An aspartate stands out among the aromatic and aliphatic side chains of this site, offering a negative charge on a largely hydrophobic surface. It belongs to an AraC family ligand binding domain-containing protein from Mitsuokella jalaludinii, here the target of a three-helix minibinder of 69 residues. Every structure and binding outcome below is computed, with nothing measured at the bench.

Target sequence: MAIEEPGVLWRDGVYFYAASNFAKQHLFYPMWGATYELDSPYRIRRDYMDAYMIQYVARGALHFKLRGHHFVAKEGELVLLACREKNDYWSEGTARVKWFHFNGREVGPLLERIYETNGSGHMSTFFGARVEPLIDDILQGLMQ

Starting binder: MKKKERKAKIESRLGVISVLLQIYAIAENEEEKKKIVKKNKKLIKKYFKELGVPPKLDKETEKLLESLL

This is the structural model for those sequences.
Amino acid sequence: MAIEEPGVLWRDGVYFYAASNFAKQHLFYPMWGATYELDSPYRIRRDYMDAYMIQYVARGALHFKLRGHHFVAKEGELVLLACREKNDYWSEGTARVKWFHFNGREVGPLLERIYETNGSGHMSTFFGARVEPLIDDILQGLMQ
Amino acid sequence: MKKKERKAKIESRLGVISVLLQIYAIAENEEEKKKIVKKNKKLIKKYFKELGVPPKLDKETEKLLESLL
Repeated sequence: MAIEEPGVLWRDGVYFYAASNFAKQHLFYPMWGATYELDSPYRIRRDYMDAYMIQYVARGALHFKLRGHHFVAKEGELVLLACREKNDYWSEGTARVKWFHFNGREVGPLLERIYETNGSGHMSTFFGARVEPLIDDILQGLMQ
Repeated sequence: MKKKERKAKIESRLGVISVLLQIYAIAENEEEKKKIVKKNKKLIKKYFKELGVPPKLDKETEKLLESLL
């Protein structure tokens, strides 16, 4: 199947998840996700989506512009972001990313606290490498 | 894997991520984050048990929690 999204060289996904009412009320729940292989024209500019997102950089680098701040997430790093506010990210050259959108009643307050204590949603390889196997399990589960 | 088991696994994995994010939220730096995870291993397990999602942590999830410390 031809990939129509600019800068996506290959993808495994996008896979969708239908969360139960219980999960929507009480848990963090994924909505959809994928593994992407990217090249330079890949860029997302989004003003609003009722979701949050985890982006894990498995190879290469991804640039982010969030809340007026620009940073680069590199291999082994992870970014937590709110799609409910302006978000802008792009690859610089080839990259592999594992990502999913998710939601939950308490995600917003948690994200705000993380941004306050960490300075941003950009998390080091200490966190990213530990979380990658969990992301793999989520994406594999969505694929089925 | 059956649909119910697959959904429980997906939700438990994001649950583990959410607990790790909560730990990240209360720490001031990377060293504090590491200390809180080590100190609170039992509380993390208790959180999942009391949440009841899944009703019981599977062995894969328990191994992942142990490896994070």

The binder lays its first helix across the site, with Arg13 forming a salt bridge to that aspartate, the target's Asp137. Each step alters the template, meaning the best design so far.

The first step swaps glutamate 11 to leucine and serine 18 to glycine, both in the first helix. Glu11 hydrogen-bonds to the target's Tyr17 and touches its Leu27, while Ser18 rests on its Phe28. The predicted outcome for engagement of the target is no change. Leucine trades the hydrogen bond for added contact with the target's Tyr29, and glycine only grazes Phe28. Neither swap is kept.

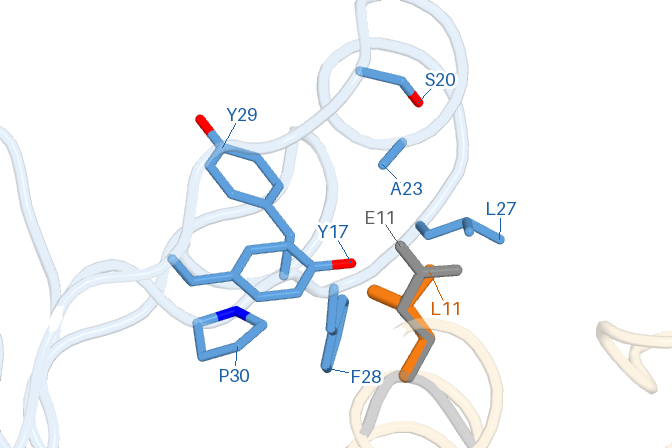
Glutamate 11 to leucine near the target's Tyr17, Leu27 and Tyr29, with the old side chain gray, the new one orange and target residues blue. The close-ups each come from a single predicted structure, whose polar contacts are dashed; the text follows the consensus of the predictions, so the two can differ.

Next comes lysine 34 to methionine, where the second helix meets the target's Phe126. Computationally, this binder performs comparably to the template, which stays. Methionine touches the same ring, suggesting that a flexible chain serves with or without a charge.

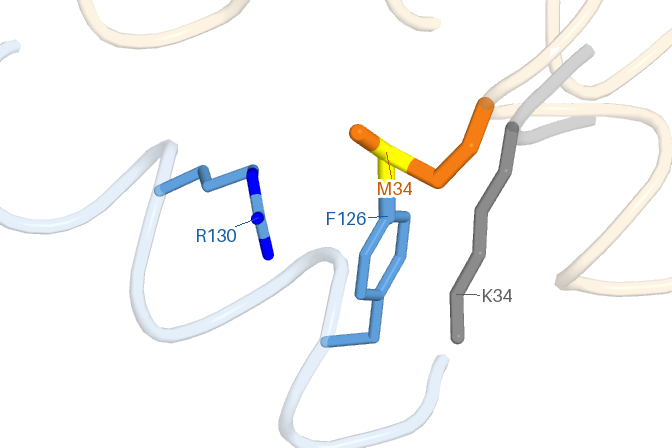
Lysine 34 to methionine beside the target's Phe126 and Arg130.

Arginine 6 to phenylalanine is paired with glutamate 30 to phenylalanine. Arg6, early in the first helix, hydrogen-bonds to the target's Gly141 backbone and touches its Gln144; Glu30, in the second, hydrogen-bonds to its Ser124. The pair is predicted to destabilize the complex and is dropped. No reliable pose emerges. Phenylalanine can make neither hydrogen bond, a plausible cost, though either swap could be responsible.

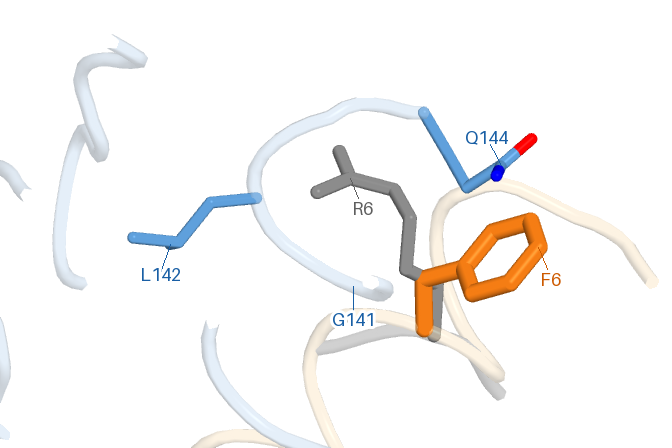
Arginine 6 to phenylalanine near the target's Gly141, Leu142 and Gln144.

Glutamate 28 to asparagine alters a binder loop residue with no lasting target contact. Relative to the template, the predicted binding is probably the same. Asparagine also stays clear of the target, and the swap is set aside.

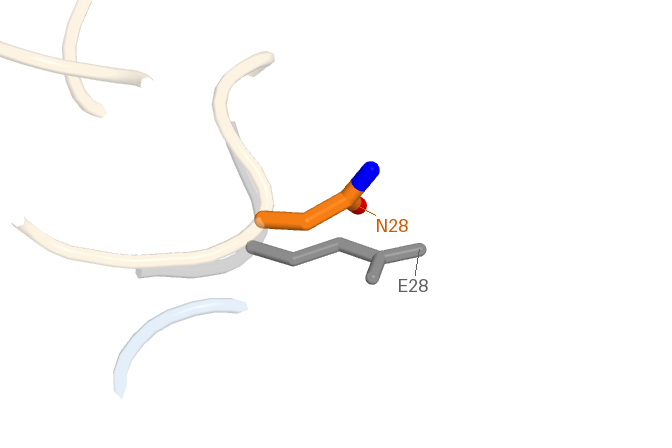
Glutamate 28 to asparagine, with no target residue close enough to draw.

Isoleucine 23 to methionine changes a first-helix residue that likewise has no steady partner on the target. The predicted outcome is a large improvement, and this design becomes the template. Methionine makes no steady contact either. Elsewhere, the binder's Glu11 leaves the target's Leu27 for Ser20 and Ala23, and the binder's third helix loses some packing. These shifts do not readily explain the gain; an indirect effect on how the helices settle is possible.

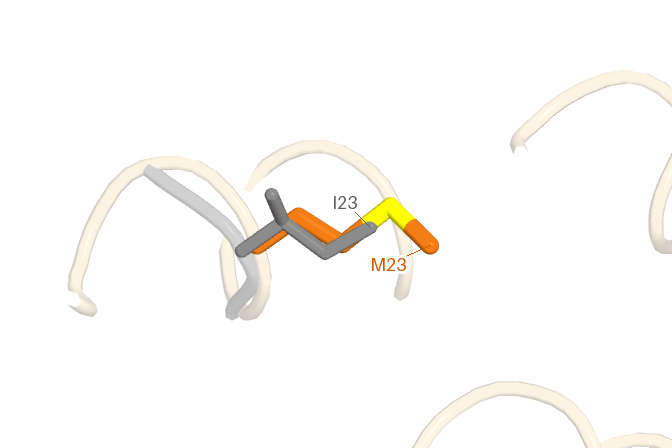
Isoleucine 23 to methionine, with no target residue within drawing range.

Isoleucine 17 to aspartate falls midway along the first helix, against the target's Phe100, Val131 and Leu134. In the calculation, this binder compares very unfavorably with the template and is discarded. It finds no dependable pose, probably because a carboxylate among these hydrophobic side chains would shed water without gaining a polar partner.

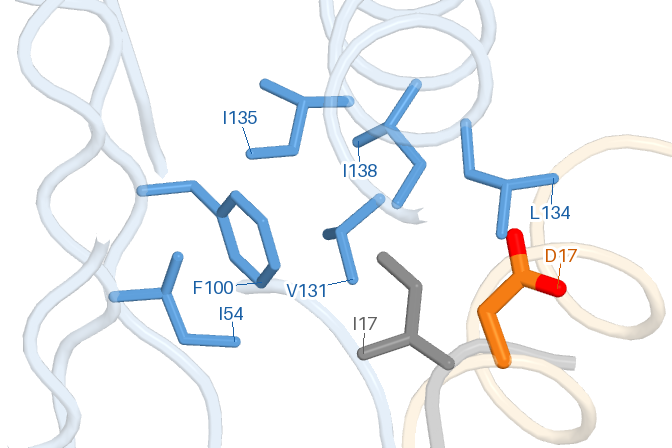
Isoleucine 17 to aspartate, laid onto the template's pose, among the target's Phe100, Val131 and Leu134.

The following step combines leucine 21 to isoleucine with tyrosine 47 to valine. Leu21, in the first helix, nestles among the target's Leu110, Ile114, Met123 and Phe127. Tyr47, in the second, touches its Phe22 and Leu27 and hydrogen-bonds to its Ser20. The swaps leave the modelled stability of the complex about unchanged, and neither is retained. Isoleucine reaches the target's Leu80 instead, and valine keeps only Phe22, suggesting some latitude in hydrophobic shape.

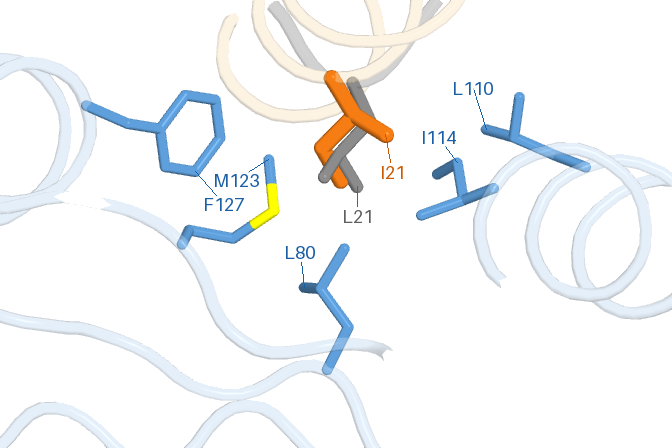
Leucine 21 to isoleucine among the target's Leu80, Leu110, Ile114, Met123 and Phe127.

Leucine 14 to isoleucine comes with glutamate 62 to lysine. Leu14 projects from the first helix into a pocket of the target's Phe28, Tyr29, Pro30, Phe100, Phe102 and Ile138; Glu62, in the third helix, has no steady target contact. The variant is expected to bind far worse than the template, which stands. No convincing pose results. Isoleucine may fit the pocket poorly, or the charge reversal may disturb the binder; the step cannot separate the two.

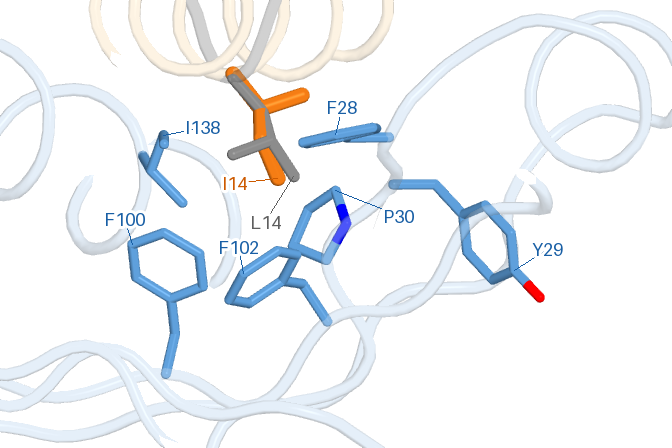
Leucine 14 to isoleucine beside the target's Phe28, Tyr29, Pro30 and Phe100.

Lysine 9 to phenylalanine accompanies leucine 43 to phenylalanine. Lys9 lies against the target's Asp137, and Leu43, in the second helix, against its Phe22, His26 and Leu27. The predicted outcome is a large loss, so both are dropped. The binder's Phe9 still meets Asp137 but offers no complementary charge, while its Phe43 loses steady contact with the target. Either change could account for the decline.

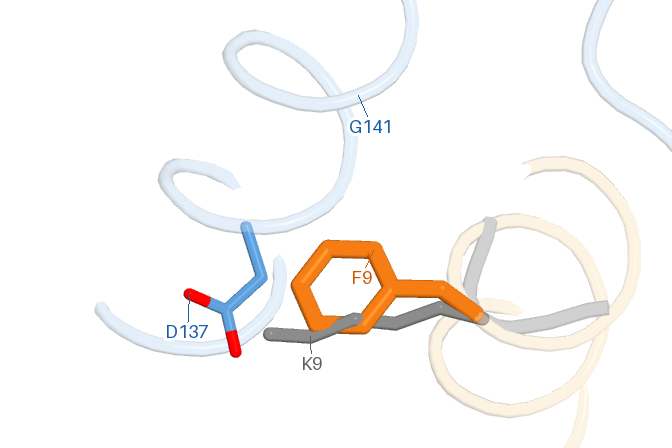
Lysine 9 to phenylalanine near the target's Asp137 and Gly141.

Another step makes lysine 2 to serine and isoleucine 26 to tyrosine. Lys2, near the binder's amino terminus, has no steady contact, and Ile26, ending the first helix, just brushes the target's Arg113. Computationally, this binder compares favorably with the template and replaces it, carrying both swaps forward. Ser2 remains free, while Tyr26 lies against the target's Leu110 and Arg113. The binder's Glu11 also moves from the target's Tyr17 toward Leu27 and Tyr29. Fuller packing at position 26 is a plausible cause, although that swap is not isolated.

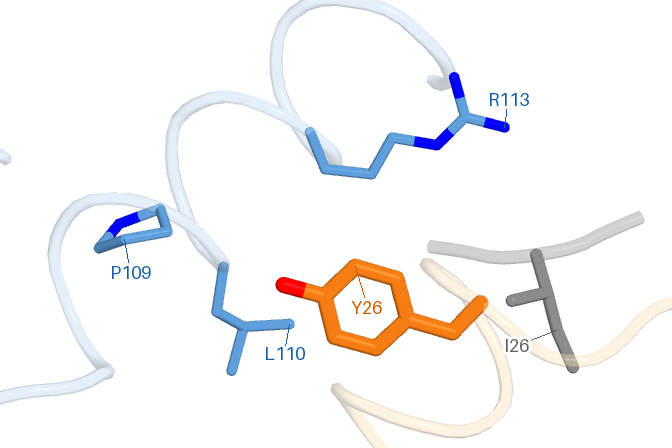
Isoleucine 26 to tyrosine beside the target's Pro109, Leu110 and Arg113.

Lysine 46 to arginine changes a second-helix residue resting on the target's Phe22. The complex is predicted to be about as stable as before, and lysine stays. Arginine, also long and positive, keeps the same contact.

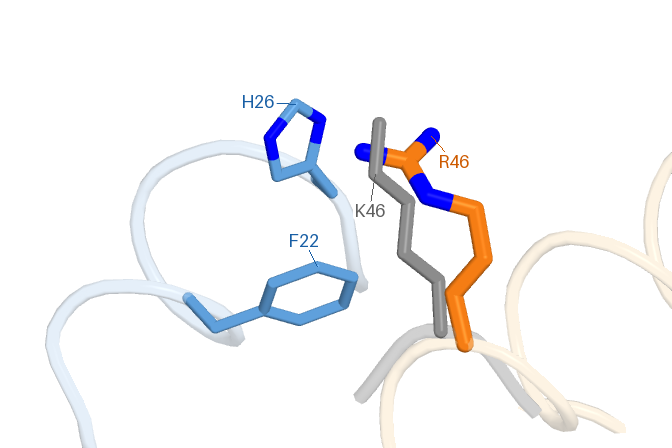
Lysine 46 to arginine near the target's Phe22 and His26.

Tyrosine 26 to phenylalanine is joined by leucine 69 to isoleucine. Tyr26 touches the target's Leu110 and Arg113, whereas Leu69, the binder's terminal residue, has no steady partner. Predicted binding is probably no different from the template's, and neither swap is adopted. Ile69 stays free and phenylalanine preserves the packing, so the hydroxyl appears dispensable.

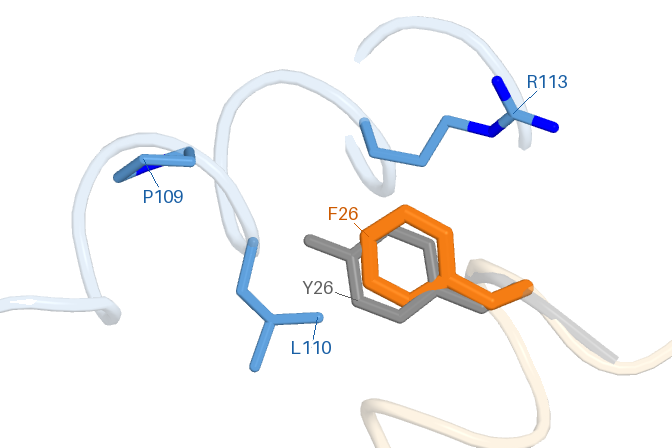
Tyrosine 26 to phenylalanine beside the target's Leu110 and Arg113.

Tyrosine 26 to leucine, made alone, removes the ring from that same contact. The predicted outcome for engagement is no change, and tyrosine remains. Leucine still reaches the target's Leu110 and Arg113, implying that nonpolar contact matters more here than aromaticity.

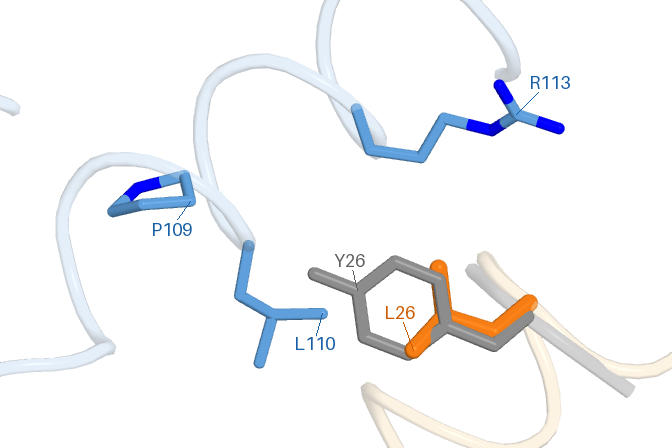
Tyrosine 26 to leucine next to the target's Pro109, Leu110 and Arg113.

Leucine 14 to valine shortens the side chain now held by the target's Phe28, Tyr29, Pro30 and Phe100. Computationally, the variant binds comparably to the template, which is kept. Valine retains Phe28 and Pro30 and adds Ile138. Since valine, like isoleucine, branches at its beta carbon, branching alone is unlikely to explain the earlier loss, although the template has since changed.

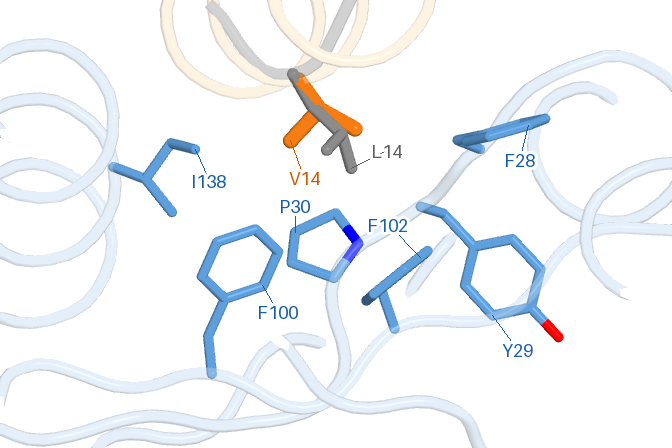
Leucine 14 to valine among the target's Phe28, Pro30, Phe100 and Ile138.

Tyrosine 47 to methionine replaces a residue that now hydrogen-bonds to the target's Tyr17 and lies against its Phe22 and Leu27. The swap leaves the predicted stability of the complex unchanged and is not kept. Methionine maintains the packing, and the binder's Glu11 takes up a hydrogen bond to Tyr17, perhaps compensating for the one lost.

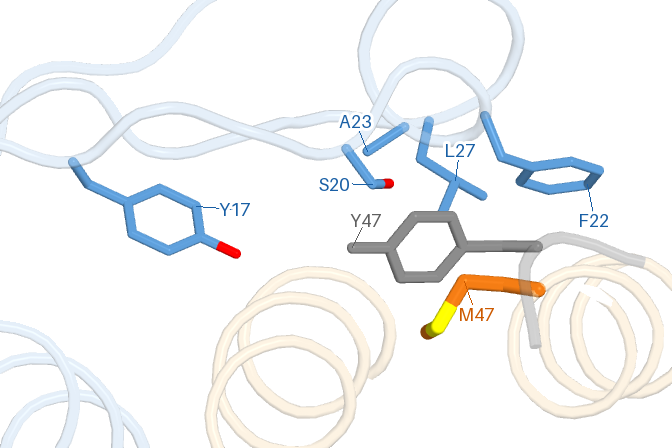
Tyrosine 47 to methionine near the target's Tyr17, Phe22 and Leu27.

Glutamate 11 to methionine is combined with tyrosine 26 to phenylalanine. Glu11 touches the target's Leu27 and Tyr29, and Tyr26 its Leu110 and Arg113. The prediction is that this pair probably binds much like the template, which stays. Both new residues keep those contacts, and methionine adds the target's Tyr17. As with leucine earlier, a nonpolar residue at position 11 brings no evident advantage.

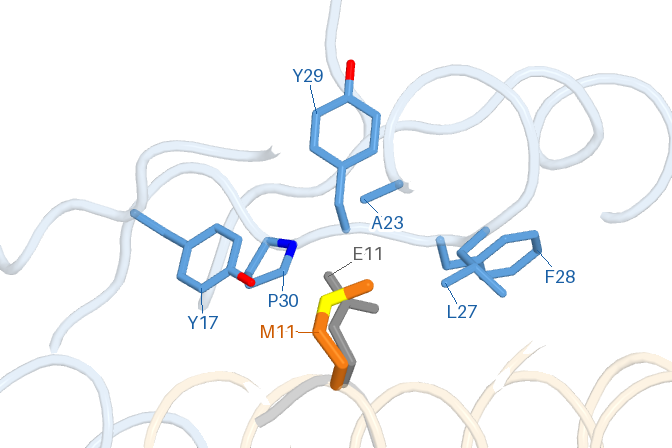
Glutamate 11 to methionine beside the target's Tyr17, Leu27 and Tyr29.

The best design overall carries lysine 2 to serine, isoleucine 23 to methionine and isoleucine 26 to tyrosine. It is predicted to bind far better than the starting binder, with a confidently modelled interface.

Final binder: MSKKERKAKIESRLGVISVLLQMYAYAENEEEKKKIVKKNKKLIKKYFKELGVPPKLDKETEKLLESLL

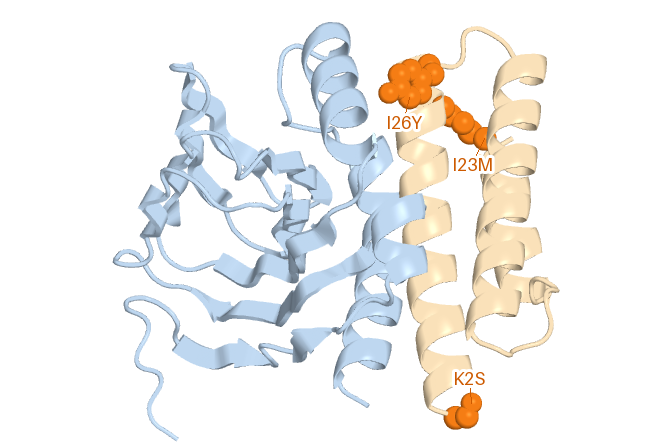
The whole final complex, with the target pale blue, the binder pale orange and side chains that differ from the start as orange spheres.

For this target, the predictions favor a helix with a continuous hydrophobic face. The binder's Ile10 and Leu14 cover the region around the target's Pro30, Ile17 meets Phe100, Val131 and Leu134, and Leu21 and Tyr24 extend toward Ile114 and Phe127. Position 26 is served by tyrosine, phenylalanine or leucine against the target's Leu110 and Arg113. Methionine is favored over isoleucine at position 23, despite making no steady contact. At the rim, the favored designs keep the binder's Lys9 and Arg13 beside the target's Asp137, and Arg6 near its Gln144, while binder positions 11, 34, 46 and 47 accept the alternatives tried.

The clearest thing to avoid is a negative charge at binder position 17. The predictions also disfavor phenylalanines at 6 and 30, phenylalanines at 9 and 43, and isoleucine at 14 with lysine at 62, though each warning applies only to the pair.